# Building a Binder for a Lectin-Fold Surface: Worked Problems

How does a small helical protein hold on to a surface that offers one broad aromatic ring, several acidic side chains and a rim of small polar loops? Grease alone leaves the acids and polar groups unsatisfied, and charge alone wastes the ring. That is the chemical problem posed here by a ricin B lectin domain-containing protein from Actinomycetes. Domains of this family are best known for binding sugars.

Both the structures and the outcomes below are computed; no experiment has tested any of them.

Target sequence: MDAPGPLRRHRRTRPPPRRRPGLQHHLGVRRRVDGPAAYRLIAQHSGKAADISEMSTAAGARLIQWTAGSGLNQRFEFLDSGDGHVRVKARHSGLVLQAAGDQGGADITQQPDTGAANQQWRIVDQGDGTVSLINRASGLAMDVWEYSTTDGARVSQWTYTGEANQRFTRQRV

Starting binder, a 64-residue minibinder: MKLTEEEVEVLEALVEELDEIKDELEELYERSSGEVAERILVIKYAVGRARNKVDKALKEDAAQ

This is the structural model for those sequences.
Amino acid sequence: MDAPGPLRRHRRTRPPPRRRPGLQHHLGVRRRVDGPAAYRLIAQHSGKAADISEMSTAAGARLIQWTAGSGLNQRFEFLDSGDGHVRVKARHSGLVLQAAGDQGGADITQQPDTGAANQQWRIVDQGDGTVSLINRASGLAMDVWEYSTTDGARVSQWTYTGEANQRFTRQRV
Amino acid sequence: MKLTEEEVEVLEALVEELDEIKDELEELYERSSGEVAERILVIKYAVGRARNKVDKALKEDAAQ
């Protein structure tokens, strides 16, 4: 088991050297990533990012919230599944987010993409720039557990409330 | 918004009380099963949520 995670970064005070390189012209062209666009999912109540724990590439690794950073384990691609549903793929591992059971409180984990309903999510636009994600199999919403604002708090599924711990900004990266 | 010193003290005490209730609910949850456990989990989640919302308000006040 590897130990490295976002906790080992020393990025505290740095000028941002990042500017978009543009390519067939100036900036403003969305060509910063190879393949599909990727996003952080920023929980509205905490300002923190959905994060695959410990940067793990293993199946079964949990989704948590964590201070936003540059790791690929906080970058997710949204893959069309048809019928208004998507699968959500973590870029670092290539695995998709799955509810580990049908009950409220079941962990959300990364797993090999099988297309199963528990790996499919309906995007509910909240009208304020955030979305909720409703699991196709359970009907439950992606939920930062118990409204926690701490790093490491698990992201689970729970009865849809539409409150800020179930609302995420998809921040393009 | 700024909380008064008295409001901070009451809310801090409330967090402690909610933590105690949550601990009791967790203990009960661990020895329950089936539909009973599911019902206890709903209550425990609600208590944990209340506790964390109070704690968030305290943290936001301290950051002002």

On the target, Trp158 supplies the ring, Asp143, Glu146 and Glu163 the negative charge, and Tyr147, Ser148, Thr149 and Asn165 much of the rest. The binder's second helix supplies most of the contacts. Leu41, Val42 and Tyr45 lie against target Trp158, while Lys44, Arg49 and Lys53 pair with target acids. Asn52 and Lys56 reach the loops, and Lys22 on helix 1 pairs with target Glu146. This is the first working design.

## 1. Positions 22, 45 and 56

Problem: A variant carries three mutations: lysine 22 to arginine on helix 1, and tyrosine 45 to lysine and lysine 56 to tyrosine on helix 2. What happens when an aromatic residue and a charged one change places along the helix?

Solution: The variant is predicted to destabilize the complex by a large margin, so the working design stays as it is. Tyr45 had hydrogen-bonded to target Asp143 and Asn165 and packed on Trp158; Lys56 had rested on target Thr149. None of the new side chains is placed with confidence. One likely factor is that lysine has no ring to set against Trp158, though the three changes cannot be separated.

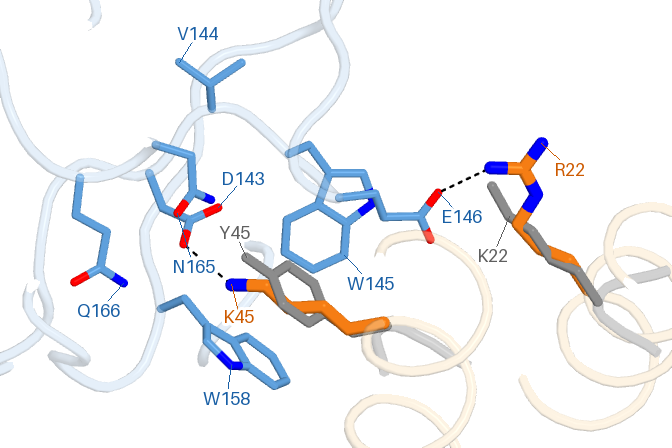
Tyrosine 45 to lysine and lysine 22 to arginine, with the old side chains gray, the new ones orange and target residues including Asp143, Glu146 and Trp158 blue. Throughout, dashed lines are the polar contacts of just the one model drawn; the text goes by what most predictions agree on, which may be fewer bonds.

## 2. Positions 49 and 52

Problem: Arginine 49 to tyrosine and asparagine 52 to histidine are made together, one helical turn apart. Can two larger rings serve here?

Solution: Predicted binding is much weaker, and neither mutation is kept. Arg49 had formed a salt bridge with target Glu163. The side chain of Asn52 had hydrogen-bonded to the backbone of target Glu146 and packed on Ser148. The model gives no dependable position for either replacement. Histidine differs from asparagine in size and shape, which may cost that hydrogen bond, but the pair was tested only as a pair.

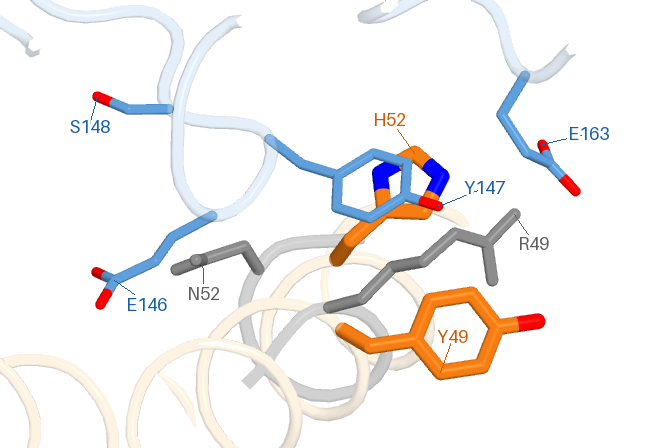
Asparagine 52 to histidine and arginine 49 to tyrosine, near target Glu146, Tyr147, Ser148 and Glu163.

## 3. Position 48

Problem: Glycine 48 to arginine is a single mutation on helix 2, adding a long, positive side chain where there was none. Does the surface have a use for it?

Solution: It is expected to hurt, and the working design keeps its glycine. Gly48 had only grazed target Glu146. Opposite charge might have favored arginine, yet its placement is uncertain. A plausible reading is that the added bulk does not fit so close to the target.

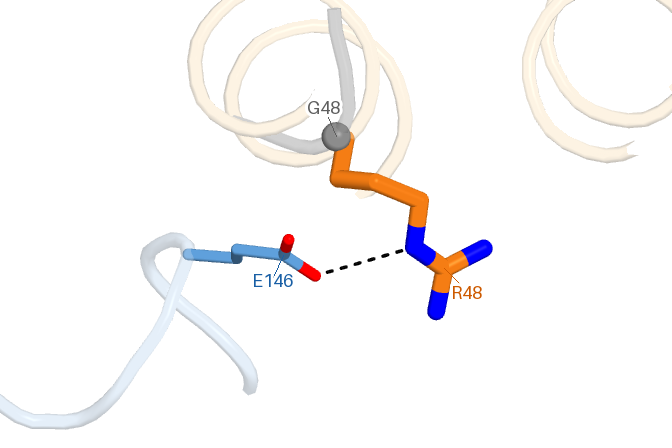
Glycine 48 to arginine, beside target Glu146.

## 4. Positions 41, 45 and 53

Problem: Leucine 41 to alanine, tyrosine 45 to leucine and lysine 53 to serine trim three side chains on helix 2. How much does their size and chemistry matter?

Solution: This variant falls far behind in the prediction, and nothing is carried forward. Leu41 and Tyr45 had both packed on target Trp158, and Lys53 had packed on Tyr147 and paired with Glu163. No trustworthy contacts replace these. The likely cost is lost greasy surface, lost polar groups and lost charge, in proportions the variant cannot reveal.

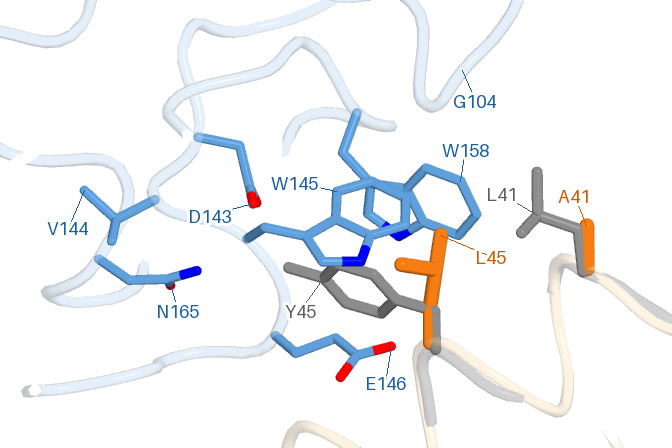
Tyrosine 45 to leucine and leucine 41 to alanine, laid onto the earlier design's pose, near target Asp143, Trp145 and Trp158.

## 5. Positions 45, 48 and 52

Problem: Tyrosine 45 to glutamate, glycine 48 to methionine and asparagine 52 to serine arrive together. Would an acid be tolerated at position 45?

Solution: The complex is predicted to be strongly destabilized, so all three are dropped. Tyr45's hydrogen bonds to target Asp143 and Asn165 and Asn52's to the Glu146 backbone are no longer reliably seen. Glutamate would bring negative charge close to target Asp143 and Glu146, a probable source of repulsion. The other two mutations may also contribute.

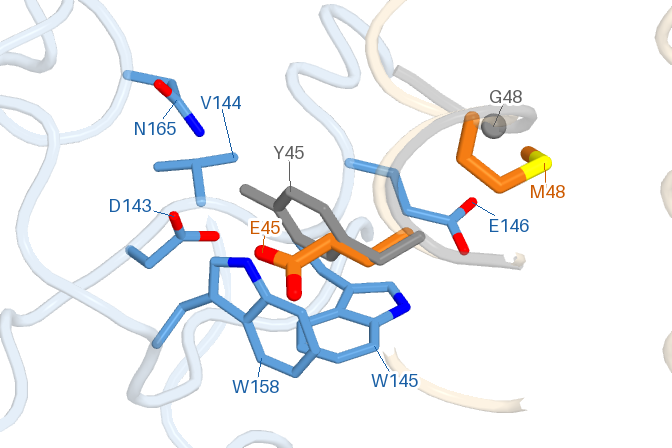
Tyrosine 45 to glutamate and glycine 48 to methionine, laid onto the earlier design's pose, near target Asp143, Glu146 and Trp158.

## 6. Positions 41 and 45

Problem: Leucine 41 to tyrosine and tyrosine 45 to isoleucine move the aromatic ring back by one turn of helix 2. Does it matter which position holds the ring?

Solution: It seems to, since predicted binding is far weaker and the working design is unchanged. Leu41 and Tyr45 had shared target Trp158, with Tyr45 also bonded to Asp143 and Asn165. Neither newcomer settles into a believable position. Isoleucine cannot form side-chain hydrogen bonds, and tyrosine is considerably larger than leucine; either could be to blame.

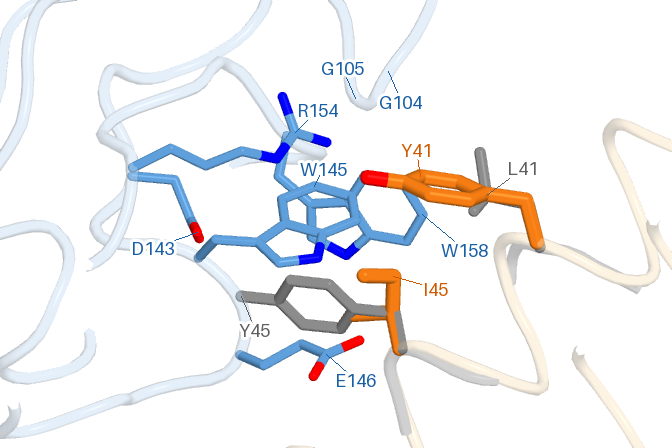
Tyrosine 45 to isoleucine and leucine 41 to tyrosine, laid onto the earlier design's pose, near target Asp143, Glu146 and Trp158.

## 7. Positions 45 and 49

Problem: Tyrosine 45 to glutamine keeps a polar group but removes the ring, while arginine 49 to glycine removes a side chain entirely. Is polarity at 45 enough?

Solution: The variant comes out behind in the prediction, though not by the widest margins seen so far, and is set aside. Tyr45's contacts with target Asp143, Asn165 and Trp158, and Arg49's salt bridge with Glu163, have no confident successors. Glutamine can hydrogen-bond but offers no aromatic face, which may explain part of the loss.

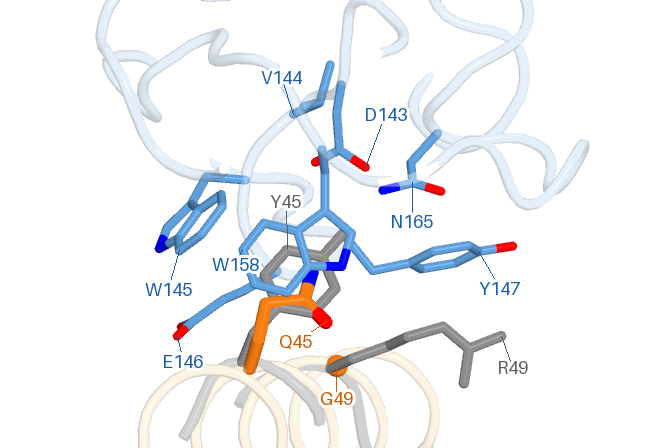
Tyrosine 45 to glutamine and arginine 49 to glycine, near target Asp143, Glu146, Tyr147 and Trp158.

## 8. Positions 41 and 59

Problem: Leucine 41 to isoleucine changes shape but not greasiness, and lysine 59 to leucine swaps charge for grease. Are these gentle substitutions?

Solution: Not according to the prediction, which makes binding weaker; the working design stands. Leu41 had packed on target Trp158, whereas Lys59 had merely brushed Thr149 and Thr150. The new contacts are unresolved. Isoleucine's branching near the backbone may suit the spot less well, but the change at 59 clouds the verdict.

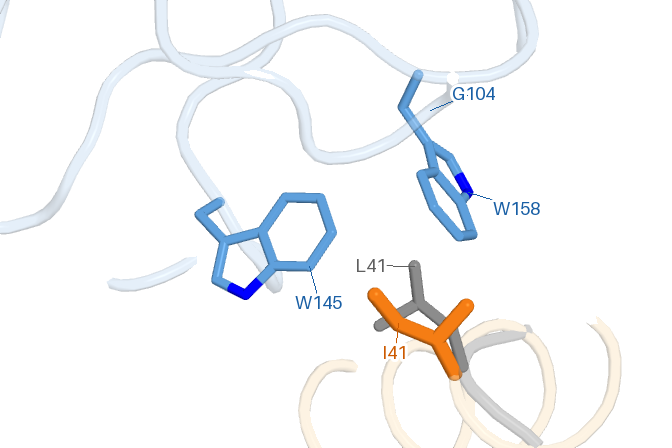
Leucine 41 to isoleucine, near target Gly104, Trp145 and Trp158.

## 9. Position 49

Problem: Arginine 49 to methionine, made alone, gives up a positive charge for a flexible, greasy side chain. Which does the target prefer?

Solution: Methionine is predicted to stabilize the complex, and it joins the working design. Arg49's salt bridge with target Glu163 is gone; Met49 instead packs on Glu146, Tyr147 and Glu163. The broader packing probably outweighs the lost charge pair.

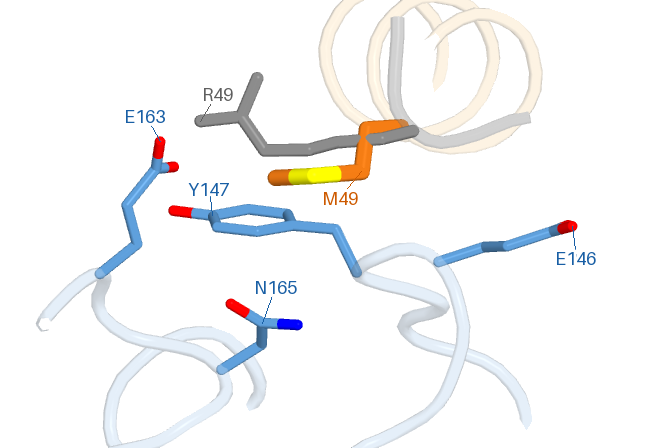
Arginine 49 to methionine, near target Glu146, Tyr147, Glu163 and Asn165.

## 10. Position 45

Problem: Tyrosine 45 to arginine is tested alone, on the design that now carries Met49. Can a long, positive side chain do the work of tyrosine?

Solution: It roughly can: predicted binding is about level, so the working design keeps Tyr45. Arg45 forms a salt bridge with target Asp143 and still packs on Trp145 and Trp158. Gone are the hydrogen bonds to Asp143 and Asn165, along with the salt bridge between binder Lys44 and target Glu146. Gains and losses appear to balance.

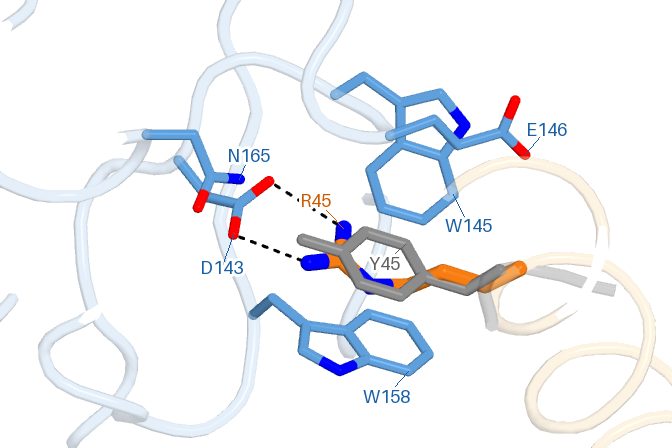
Tyrosine 45 to arginine, near target Asp143, Trp145, Glu146, Trp158 and Asn165.

## 11. Positions 41 and 56

Problem: Leucine 41 to valine and lysine 56 to alanine shorten two side chains on helix 2. Is there slack to spare?

Solution: Little, it appears; the variant is predicted to bind far more weakly and is not adopted. Leu41's packing on target Trp158 and Lys56's on Thr149 both give way to uncertain placements. Smaller side chains probably cover less of the target, but the shares of blame are unknown.

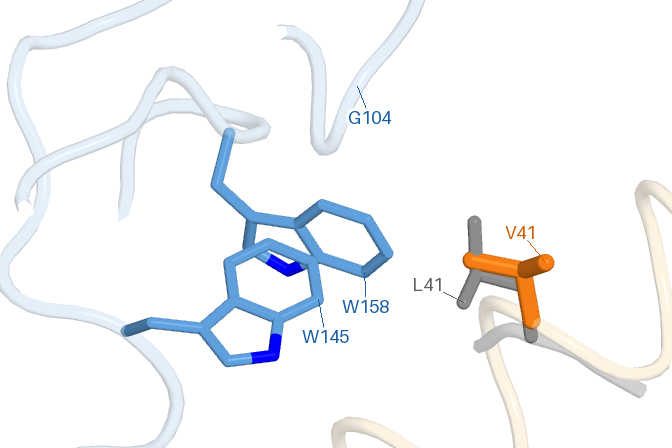
Leucine 41 to valine, near target Gly104, Trp145 and Trp158.

## 12. Positions 22 and 42

Problem: Lysine 22 to tyrosine puts a ring on helix 1, while valine 42 to alanine trims helix 2. What does this exchange bring?

Solution: The pair comes out ahead, and both mutations enter the working design. Lys22's salt bridge with target Glu146 becomes a hydrogen bond plus packing from Tyr22. Ala42 still packs on Trp158, as Val42 did. Elsewhere, Met49 gains contact with target Asn165 and Lys44 loses its salt bridge with Glu146. Tyrosine's mix of ring and hydroxyl may suit Glu146, but the credit belongs to the pair.

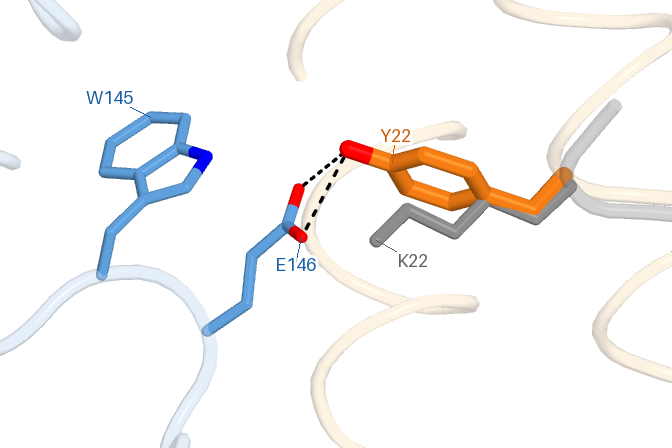
Lysine 22 to tyrosine, near target Trp145 and Glu146.

## 13. Positions 49, 52 and 56

Problem: Methionine 49 back to arginine, asparagine 52 to arginine and lysine 56 to alanine shift the positive charge along the helix. Does the acidic surface reward it?

Solution: No; the prediction is sharply worse, and the working design retains Met49, Asn52 and Lys56. Met49 had packed on target Glu146, Tyr147 and Asn165, and Asn52 had bonded to the Glu146 backbone while touching Tyr147 and Ser148. The replacements have no clear seat. Arginine is much larger than asparagine, a possible cause among three.

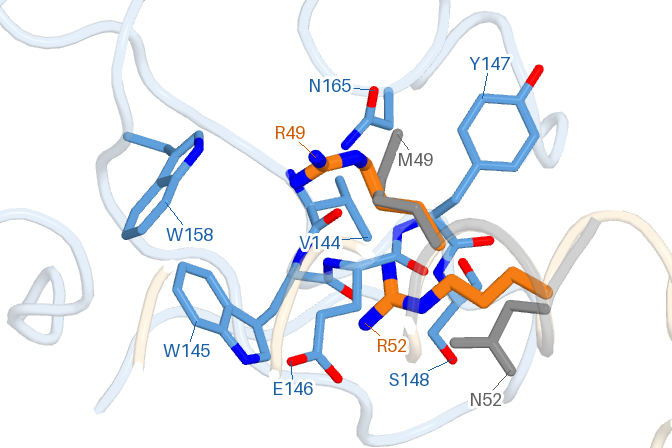
Asparagine 52 to arginine and methionine 49 to arginine, laid onto the earlier design's pose, near target Glu146, Tyr147, Ser148 and Asn165.

## 14. Position 38

Problem: Glutamate 38 to alanine removes a negative charge near the start of helix 2. Does the target notice?

Solution: Hardly: predicted binding is essentially unchanged, and the working design keeps Glu38. Neither residue makes a lasting contact with the target, which fits the neutral result.

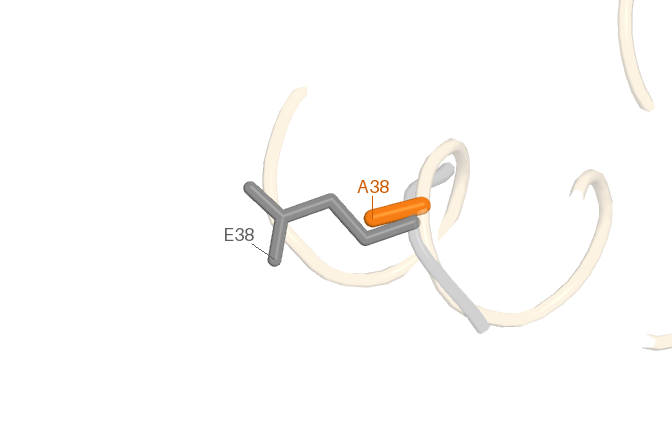
Glutamate 38 to alanine, with no target residue close enough to be drawn.

## 15. Positions 41, 52 and 56

Problem: Leucine 41 to isoleucine, asparagine 52 to isoleucine and lysine 56 to arginine are combined. Can grease replace an amide at position 52?

Solution: The combination is expected to hurt badly, and none of it is retained. The contacts of Leu41 with target Trp158, Asn52 with the Glu146 backbone, and Lys56 with Thr149 are not convincingly rebuilt. Isoleucine's side chain cannot hydrogen-bond, a likely handicap at 52, though not an isolated one.

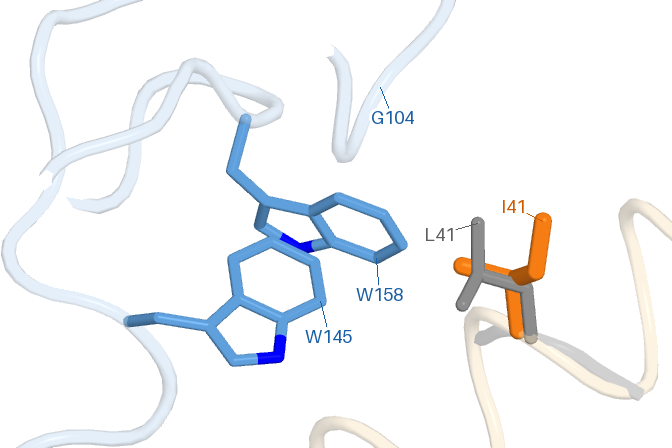
Leucine 41 to isoleucine, laid onto the earlier design's pose, near target Gly104, Trp145 and Trp158.

## 16. Positions 38, 44 and 54

Problem: Glutamate 38 to alanine returns, now with lysine 44 to arginine and valine 54 to isoleucine. Can changes at the margins of the interface matter?

Solution: Predicted binding is stronger, and all three mutations are carried forward. The contacts do not explain why. Residue 44 only skims target Glu146 before and after, and positions 38 and 54 have no steady contact either way. Alanine 38 alone made no real difference, so the gain probably involves Arg44, Ile54 or the combination.

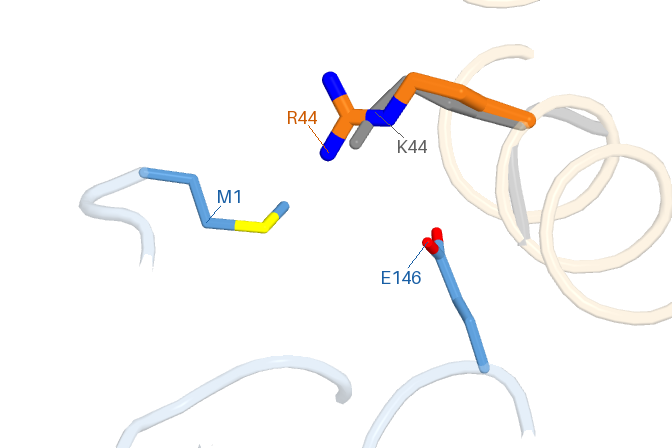
Lysine 44 to arginine, near target Met1 and Glu146.

## 17. Positions 42 and 45

Problem: Alanine 42 to asparagine and tyrosine 45 to methionine alter two neighbors facing the same ring. Would methionine succeed here too?

Solution: The variant trails the working design by a wide margin and is rejected. Ala42 and Tyr45 had both packed on target Trp158, with Tyr45 also bonded to Asp143 and Asn165. The new arrangement is too uncertain to interpret. Methionine lacks tyrosine's ring and hydroxyl, and asparagine puts a polar group against Trp158; both may count.

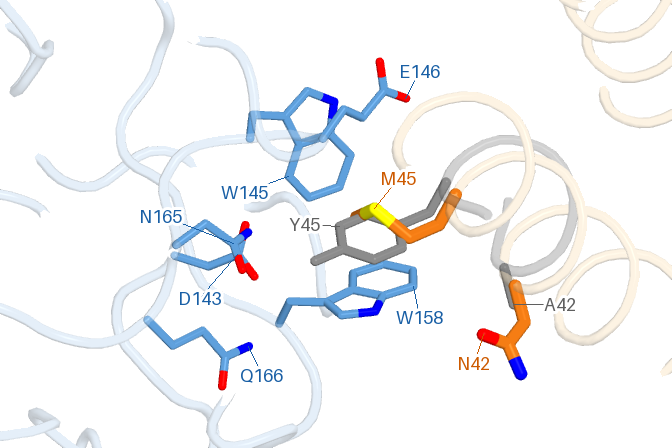
Tyrosine 45 to methionine and alanine 42 to asparagine, near target Asp143, Glu146, Trp158 and Asn165.

## The finished design

The best design overall is the one reached with alanine 38, arginine 44 and isoleucine 54, which also carries Tyr22, Ala42 and Met49. It is predicted to bind far more strongly than the starting binder.

Final binder: MKLTEEEVEVLEALVEELDEIYDELEELYERSSGEVAARILAIRYAVGMARNKIDKALKEDAAQ

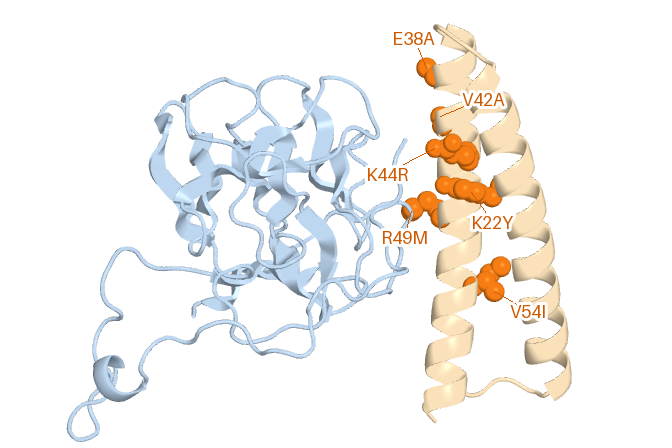
The whole final complex, with the target pale blue, the binder pale orange and the side chains that differ from the start shown as orange spheres.

## What this target wants from a binder

The predictions favor a second helix that covers target Trp158 while answering the polar groups around it. At position 45, tyrosine joins aromatic packing to hydrogen bonds with Asp143 and Asn165. Arginine is a near-equal there, while variants with lysine, leucine, glutamate, isoleucine, glutamine or methionine all fall behind, always alongside other mutations. Leucine is the safest choice at 41, and small alanine works at 42.

Position 49 favors methionine, whose packing on Glu146 and Tyr147 seems worth more than a salt bridge. Asparagine at 52 reaches the Glu146 backbone, and no variant replacing it holds up. Lysines at 53 and 56 are best kept, though neither was tested alone. On helix 1, tyrosine at 22 looks favorable, with the caveat that it arrived together with Ala42.

What to avoid is bulk at glycine 48, where arginine alone weakens predicted binding, and probably negative charge at 45. Residues beyond the direct contacts deserve attention too: the gain that came with changes at 38, 44 and 54 remains unexplained.